User: What surface does this antibody Fv cover on its target, a rhodanese-like domain-containing protein from Bacteroidota?

Target: MIKQLSLQELEEWRLEGRPFRLIDVREDDEREVFHIGGEHMPFGSVQNNFKPINSNEIVVFYCRHGVRSRIVISRLQSLYPDAQFYNLSGGIGDQE

Starting Fv: VH: QVQLVQSGAEVKKPGSSVKVSCKASGGTLSKYGVSWVRQAPGQGLEWMGGINLKYDTINYAQKFQGRVTITADESTSTAYMELSSLRSEDTAVYYCARHGLRGGKYEVIWGQGTMVTVSS VL: DIQMTQSPSTLSASVGDRVTITCRASRDVEGDVAWYQQKPGKAPKLLIYLFNKLASGVPSRFSGSGSGTEFTLTISSLQPDDFATYYCQQNLYPSPATFGGGTKVEIK

Computed backbone of the complex, before any changes:
Amino acid sequence: MIKQLSLQELEEWRLEGRPFRLIDVREDDEREVFHIGGEHMPFGSVQNNFKPINSNEIVVFYCRHGVRSRIVISRLQSLYPDAQFYNLSGGIGDQE
Amino acid sequence: QVQLVQSGAEVKKPGSSVKVSCKASGGTLSKYGVSWVRQAPGQGLEWMGGINLKYDTINYAQKFQGRVTITADESTSTAYMELSSLRSEDTAVYYCARHGLRGGKYEVIWGQGTMVTVSS
Amino acid sequence: DIQMTQSPSTLSASVGDRVTITCRASRDVEGDVAWYQQKPGKAPKLLIYLFNKLASGVPSRFSGSGSGTEFTLTISSLQPDDFATYYCQQNLYPSPATFGGGTKVEIK
């Protein structure tokens, strides 16, 4: 269904130089406290202004627990059938 | 273990080209990235470009775009860096470095360096 | 390209001192920062990767920290073998990698 990626696998992808995009769909206030990087595309604004996603791109979405990012992927899969979307499984959790 | 053995020192005239080789001994370059880094006398490290043989990508520093070409021959475990239109400012030691995961651990292995002197 | 501004350029210290070296990136590099040690006439040696992970065989007196655009290398108790030049490097794809300008650690 929706492809999953663990945090360990994401670290390995970064160390190996794998071409992919990482996108944080959390809101501004959450990102200000802690994040693992990537582009920022807050969930509340994703409906109004999508950044372009090219055919055959690999994109990893993350949020706090993996719920908002799955919703975003569900919407985008029908618009970009040739792109590969991954959910960061379990999100990045609560920090502090 | 794995060693990166580079071609020998070269003396070049301005306007010419140089091609430095980097051979993996006791291992492979397949499924790894290879970066080229230079260091002018008394100066710091300067990243020039790299090839990722796992994902078939090539990337060049903007400063060298158009003058540098990085290639690899996986069958001989050898990477190459060619720098064209040489100037005296290109006088430097040129290093190759293989990077990636081995047994789940990140490694960077460096060649011994190749001195390239550009003089008229 | 992403710029890495490293400071100080030269640092004088004694054996046993705590040493800190700082790198500042021109944009968020997502923790994709490595630290290298280089001695005269030798190739660089990896110390730290992904800003805070210690490379295999590197003594535990070396540590890395940072976030966003600012990263530090710390040597908790300087040893004679640690007098060298240190470089940070960002490796954030798809941007080209870049090194900081280097920090020479000299005996006081």
């Amino acid at each position: 269904m929706i492809k999953q990626l663990s945090l360990q696998e994401l670290e390995e992808w970064r160390l190996e130089g794998r071409p992919f995009r990482l996108i944080d769909v959390r809101e501004d206030d959450e990102r200000e406290v802690f994040h693992i990087g990537g582009e920022h595309m807050p969930f509340g604004s994703v409906q109004n202004n999508f950044k372009p996603i090219n055919s055959n791109e690999i994109v990893v979405f993350y949020c706090r627990h993996g719920v908002r990012s799955r919703i975003v992927i569900s919407r985008l899969q029908s618009l970009y059938p040739d792109a590969q979307f991954y959910n960061l499984s379990g999100g990045i959790g609560d920090q502090e | 273990q794995v060693q990166l053995v580079q071609s020998g020192a070269e003396v070049k005239k301005p306007g010419s080209s140089v091609k430095v080789s980097c051979k993996a001994s006791g291992g492979t370059l397949s499924k790894y990235g290879v970066s080229w880094v230079r260091q002018a006398p008394g100066q710091g490290l300067e990243w020039m470009g790299g090839i990722n043989l796992k994902y078939d990508t090539i990337n060049y520093a903007q400063k060298f775009q158009g003058r540098v070409t990085i290639t690899a021959d996986e069958s001989t475990s050898t990477a190459y860096m060619e720098l064209s239109s040489l100037r005296s400012e290109d006088t430097a030691v040129y290093y190759c470095a293989r990077h990636g995961l081995r047994g789940g651990k990140y490694e960077v292995i460096w060649g011994q360096g190749t001195m390239v002197t550009v003089s008229s | 390209d992403i710029q890495m501004t490293q400071s100080p350029s030269t640092l004088s210290a004694s054996v046993g001192d705590r040493v800190t070296i700082t790198c500042r990136a021109s944009r968020d590099v997502e923790g994709d920062v490595a630290w290298y040690q280089q001695k005269p006439g030798k190739a660089p040696k990896l110390l730290i990767y992904l800003f805070n992970k210690l490379a295999s065989g590197v003594p535990s007196r070396f540590s890395g920290s940072g976030s966003g655009t600012e990263f530090t290398l710390t040597i908790s108790s300087l040893q004679p073998d640690d007098f060298a030049t240190y470089y940070c490097q960002q490796n954030l794809y798809p941007s080209p990698a870049t090194f900081g300008g280097g920090t020479k650690v000299e005996i006081k």

Advisor: It covers a helix bearing Glu11, Glu12, Arg14, Leu15 and Glu16, the following loop from Gly17 to Pro19, and another loop from His35 to Gly38. All structures and binding effects here are computed, not measured. Numbering is sequential along each chain.

User: What happens on mutating light glutamate 30 to aspartate?

Advisor: The modelled interface improves, and this variant becomes the working design. Both residues hydrogen-bond to target Arg14 through their backbone and to the backbone of target Gly38. Aspartate also rests against Arg14 and forms a salt bridge with it, so the shorter side chain probably places its charge better.

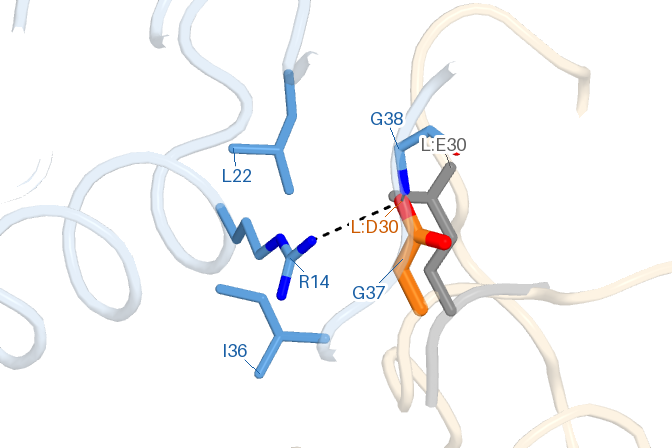
Light glutamate 30 (gray) to aspartate (orange), with target residues including Arg14, Gly37 and Gly38 (blue). Each close-up shows one of several predicted models, with close polar atoms joined by dashes; the description keeps to bonds found in a majority of the models.

User: And heavy asparagine 52 to aspartate?

Advisor: The predicted effect is strongly negative. Asparagine hydrogen-bonds to the backbone of target Glu16, whereas the variant cannot be placed reliably on the target. Aspartate lacks the amide donor and may also be repelled by Glu16.

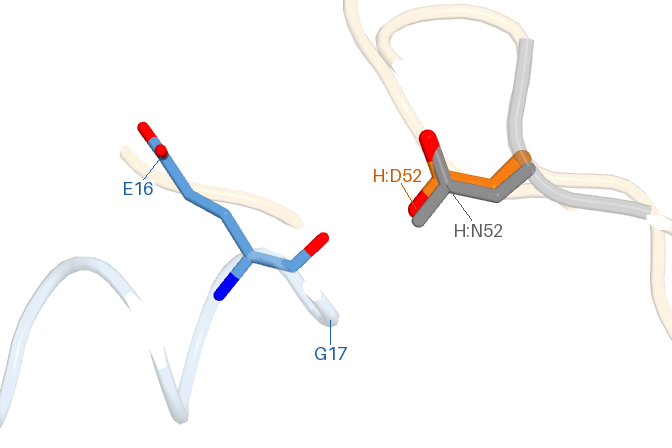
Heavy asparagine 52 to aspartate, beside target Glu16 and Gly17.

User: What about heavy asparagine 52 to serine with heavy histidine 99 to glutamate?

Advisor: The pair is predicted to be harmful. Serine only grazes target Glu16, perhaps being too short for asparagine's hydrogen bond, and light Asp30 loses its backbone bond to target Arg14. Heavy position 99 has no stable target contact either way, but may share the blame.

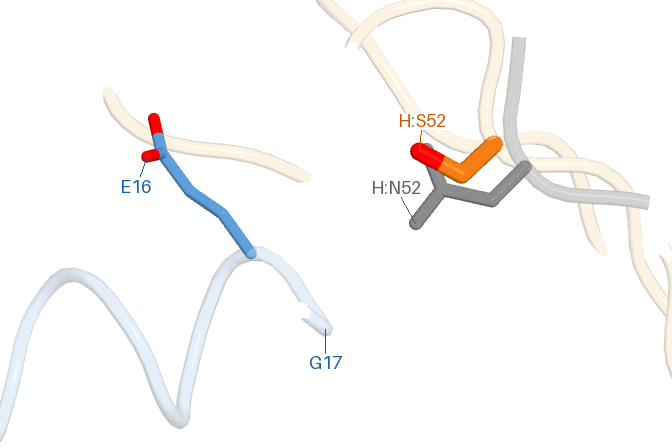
Heavy asparagine 52 to serine, beside target Glu16 and Gly17.

User: Heavy lysine 54 to isoleucine, plus light leucine 50 to isoleucine?

Advisor: These are predicted to diminish binding sharply. Lysine forms a salt bridge with target Glu16, and leucine lies against target Glu11 and Leu15. The variant has no dependable bound structure; losing the charge is a plausible cause, though neither mutation is isolated.

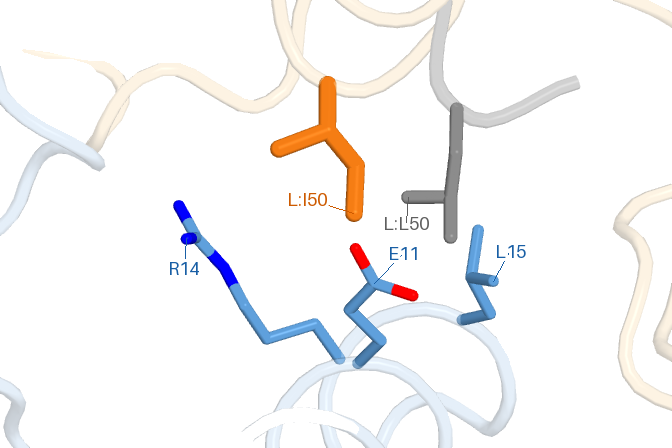
Light leucine 50 to isoleucine, near target Glu11, Arg14 and Leu15.

User: How does heavy tyrosine 106 to arginine fare?

Advisor: It is predicted to be very harmful. Tyrosine sits against target Leu15, and with arginine no convincing binding arrangement emerges. A flexible, charged side chain probably suits that hydrophobic spot less than a ring does.

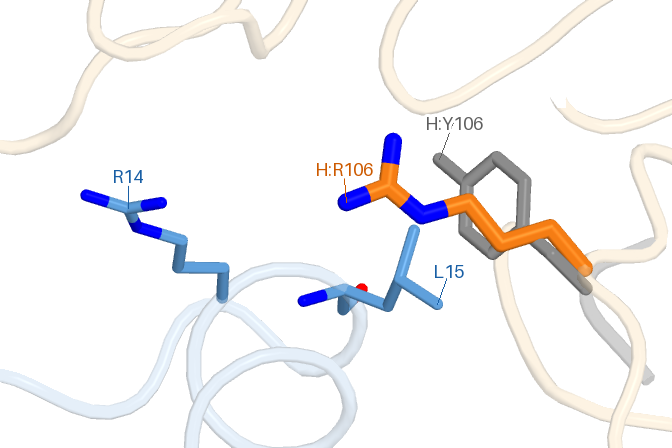
Heavy tyrosine 106 to arginine, overlaid on the earlier pose, with target Arg14 and Leu15.

User: And heavy tyrosine 55 to glutamate?

Advisor: The predicted effect is again strongly negative. This CDR-H2 tyrosine spans target Glu16 through Pro19 and hydrogen-bonds to Glu16. With glutamate the antibody's placement is uncertain, plausibly because a broad packing surface gives way to an acid beside another acid.

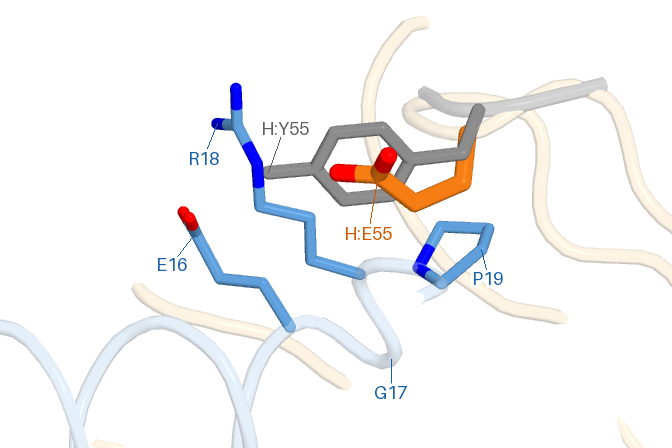
Heavy tyrosine 55 to glutamate, overlaid on the earlier pose, with target Glu16 through Pro19.

User: What about heavy tyrosine 106 to isoleucine?

Advisor: The modelled interface deteriorates. Isoleucine still touches target Leu15, but elsewhere light Asp28 loses its hydrogen bond to target His35. Hydrophobicity alone seems insufficient here, and the ring's size or shape may matter.

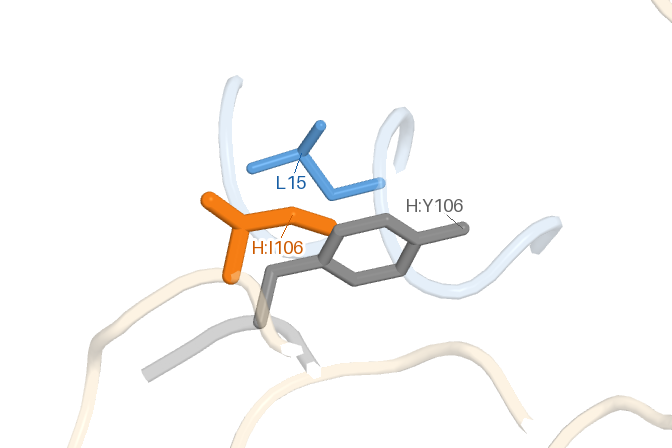
Heavy tyrosine 106 to isoleucine, beside target Leu15.

User: Heavy leucine 101 to lysine, together with light aspartate 30 to glutamine?

Advisor: This variant is predicted to diminish binding. Lysine keeps leucine's contacts with target Glu12 and Leu15 and gains a salt bridge to Glu11, but leaves Glu16. Glutamine gives up the salt bridge to target Arg14 and lies against Gly38 and Glu39.

Elsewhere, light Asp32 pairs with Arg14, light Leu50 touches it, and light Phe51 meets target His35, which loses its bond to light Asp28. The new contacts apparently do not repay the losses.

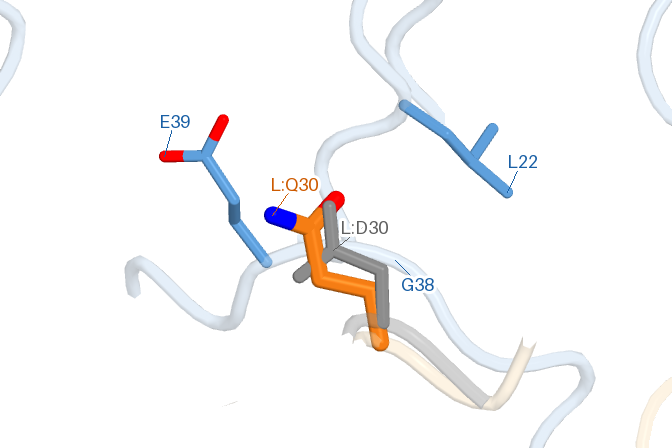
Light aspartate 30 to glutamine, with the old binder overlaid on the new pose, near target Gly38 and Glu39.

User: What about heavy glycine 33 to methionine with light tyrosine 93 to asparagine?

Advisor: Together they are predicted to boost binding, and both enter the working design. Glycine has no stable target contact, while methionine just reaches target Glu16 and Gly17. In CDR-L3, asparagine trades tyrosine's packing against target Pro19 for a hydrogen bond to the Arg18 backbone. Either mutation, or both, could be responsible.

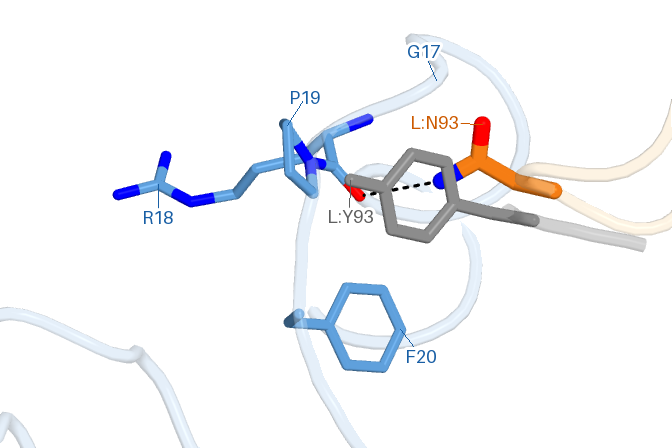
Light tyrosine 93 to asparagine, near target Gly17, Arg18 and Pro19.

User: Heavy methionine 33 to proline, with heavy asparagine 52 to serine?

Advisor: The modelled interface deteriorates badly. Proline presses against target Glu16, but serine loses asparagine's bond to that residue's backbone. Heavy Lys54 and Leu101 also stop packing against Glu16, and light Asp30 loses its salt bridge to target Arg14, suggesting a wider shift in fit.

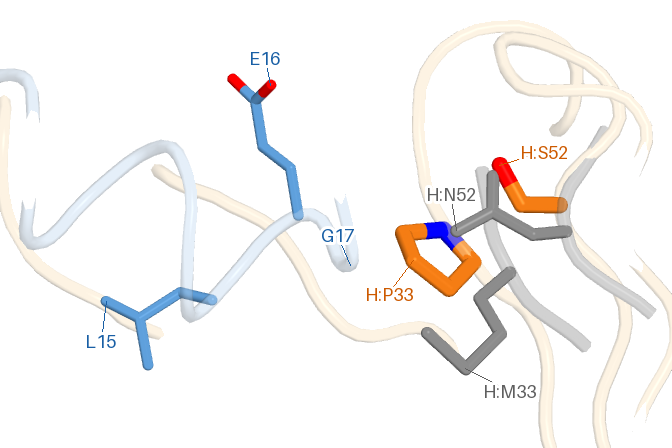
Heavy methionine 33 to proline and asparagine 52 to serine, near target Leu15, Glu16 and Gly17.

User: And heavy asparagine 52 to glutamate?

Advisor: It is predicted to be very harmful. Where asparagine bonds to the target Glu16 backbone, glutamate yields no trustworthy complex. As with aspartate, the likely trouble is a negative charge where a hydrogen-bond donor fits.

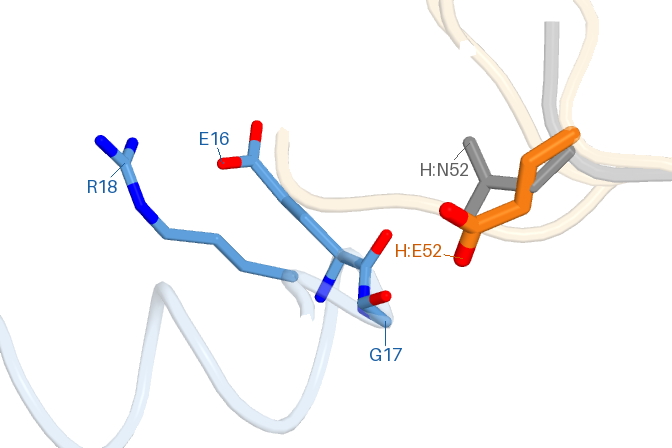
Heavy asparagine 52 to glutamate, overlaid on the earlier pose, with target Glu16, Gly17 and Arg18.

User: How about heavy leucine 101 to glutamate and light asparagine 93 to histidine?

Advisor: The predicted effect is negative. Leucine nestles against target Glu12 and Glu16, whereas glutamate brings a like charge close to Glu12. Histidine touches target Gly17 but lacks asparagine's bond to the Arg18 backbone. Both repulsion and the lost bond may contribute.

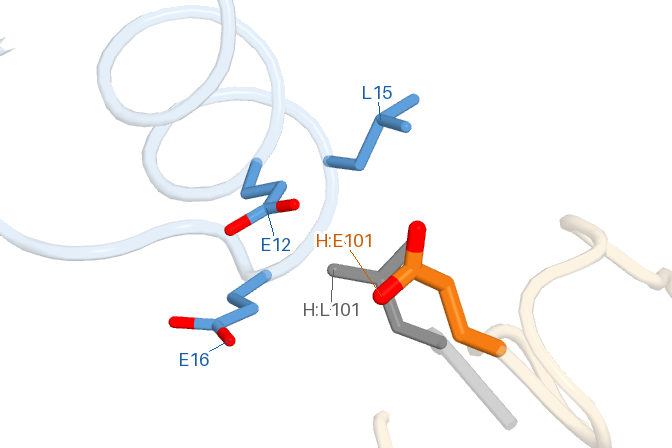
Heavy leucine 101 to glutamate, near target Glu12, Leu15 and Glu16.

User: Heavy lysine 54 to arginine, plus heavy tyrosine 106 to arginine?

Advisor: This combination is predicted to diminish binding greatly. Heavy Arg54 still touches target Glu16 but lacks lysine's salt bridge. Heavy Arg106 keeps contact with target Leu15 and bonds to its backbone, while light Asp30 loses its salt bridge to target Arg14. Arg106 alone already fares very poorly, so the cost of Arg54 is unclear.

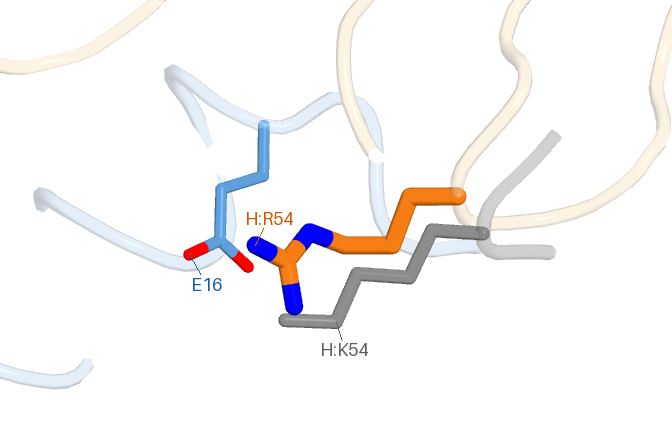
Heavy lysine 54 to arginine, beside target Glu16.

User: What does light aspartate 30 to glutamate do now?

Advisor: The reversion is predicted to be harmful. Glutamate merely rests against target Gly38, without aspartate's hydrogen bonds or its salt bridge to Arg14, although light Lys53 gains packing against target Glu11. With the charge unchanged, length again seems decisive.

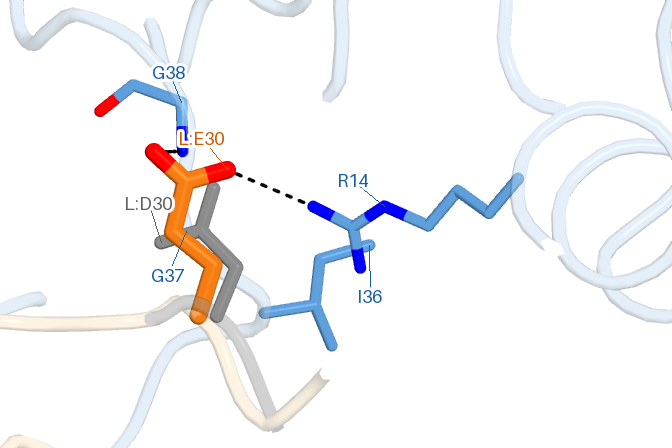
Light aspartate 30 to glutamate, near target Arg14, Gly37 and Gly38.

User: Heavy lysine 54 to serine, with light leucine 50 to isoleucine?

Advisor: The modelled interface deteriorates severely. Serine loses lysine's packing and salt bridge with target Glu16, and isoleucine keeps target Leu15 but not Glu11. Light Lys53 gains packing against Glu11, while light Asp30 loses its backbone bond to target Arg14. The missing salt bridge may matter, but the two mutations cannot be separated.

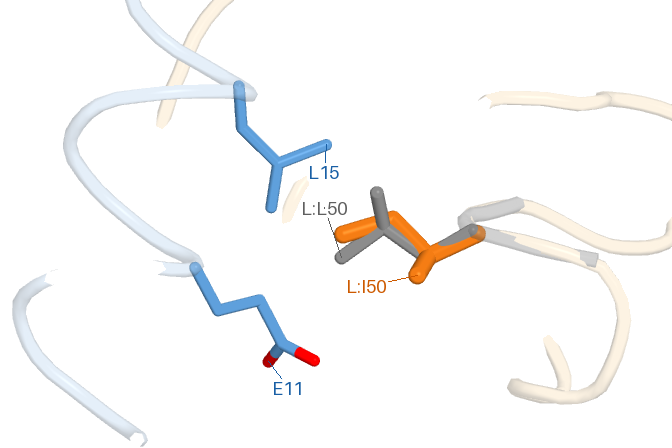
Light leucine 50 to isoleucine, near target Glu11 and Leu15.

User: And light aspartate 32 to valine with light phenylalanine 51 to serine?

Advisor: The pair is predicted to be helpful and joins the working design. Valine settles against target Arg14, which aspartate only brushes, though light Asp30 loses its backbone bond to that arginine. Neither residue at light position 51 has a stable target contact. Better packing around Arg14 could explain the gain, but an indirect effect of serine remains possible.

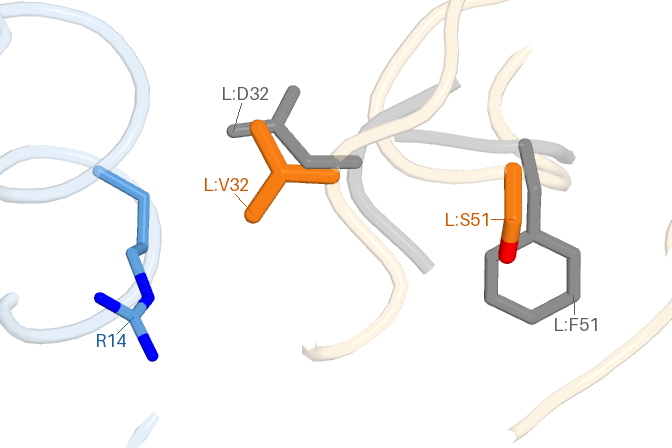
Light aspartate 32 to valine and phenylalanine 51 to serine, with target Arg14.

User: Which design is best overall?

Advisor: That last variant, which carries heavy Met33 and light Asp30, Val32, Ser51 and Asn93. Its modelled interface improves greatly on the start and is predicted with moderate confidence.

Final Fv: VH: QVQLVQSGAEVKKPGSSVKVSCKASGGTLSKYMVSWVRQAPGQGLEWMGGINLKYDTINYAQKFQGRVTITADESTSTAYMELSSLRSEDTAVYYCARHGLRGGKYEVIWGQGTMVTVSS VL: DIQMTQSPSTLSASVGDRVTITCRASRDVDGVVAWYQQKPGKAPKLLIYLSNKLASGVPSRFSGSGSGTEFTLTISSLQPDDFATYYCQQNLNPSPATFGGGTKVEIK

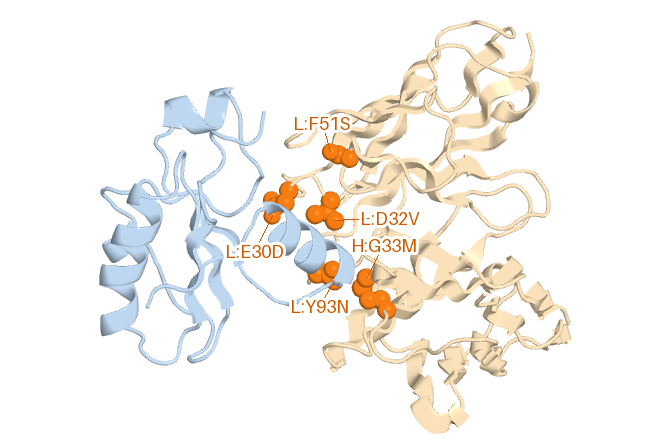
The whole final complex, with the target pale blue, the binder pale orange and side chains that differ from the start as orange spheres.

User: So what does this target want from a binder?

Advisor: The predictions favor surrounding target Glu16 with a neutral hydrogen-bond donor, heavy Asn52, and a positive partner, heavy Lys54, while the ring of heavy Tyr55 covers the adjoining loop. Around target Leu15 they favor aromatic and nonpolar side chains: heavy Tyr106 and Leu101, and light Leu50. Light Tyr49 also meets Leu15, and light Lys53 pairs with target Glu11, though neither is varied.

Target Arg14 appears best served by a short acid at light position 30, possibly aided by packing from light Val32. Support for Val32, like that for heavy Met33, Lys54 and Leu101 and light Leu50, Ser51 and Asn93, comes only from paired mutations.

The predictions disfavor acids facing the target's glutamates at heavy positions 52, 55 and probably 101, arginine or isoleucine in place of heavy Tyr106, and a longer side chain in place of light Asp30.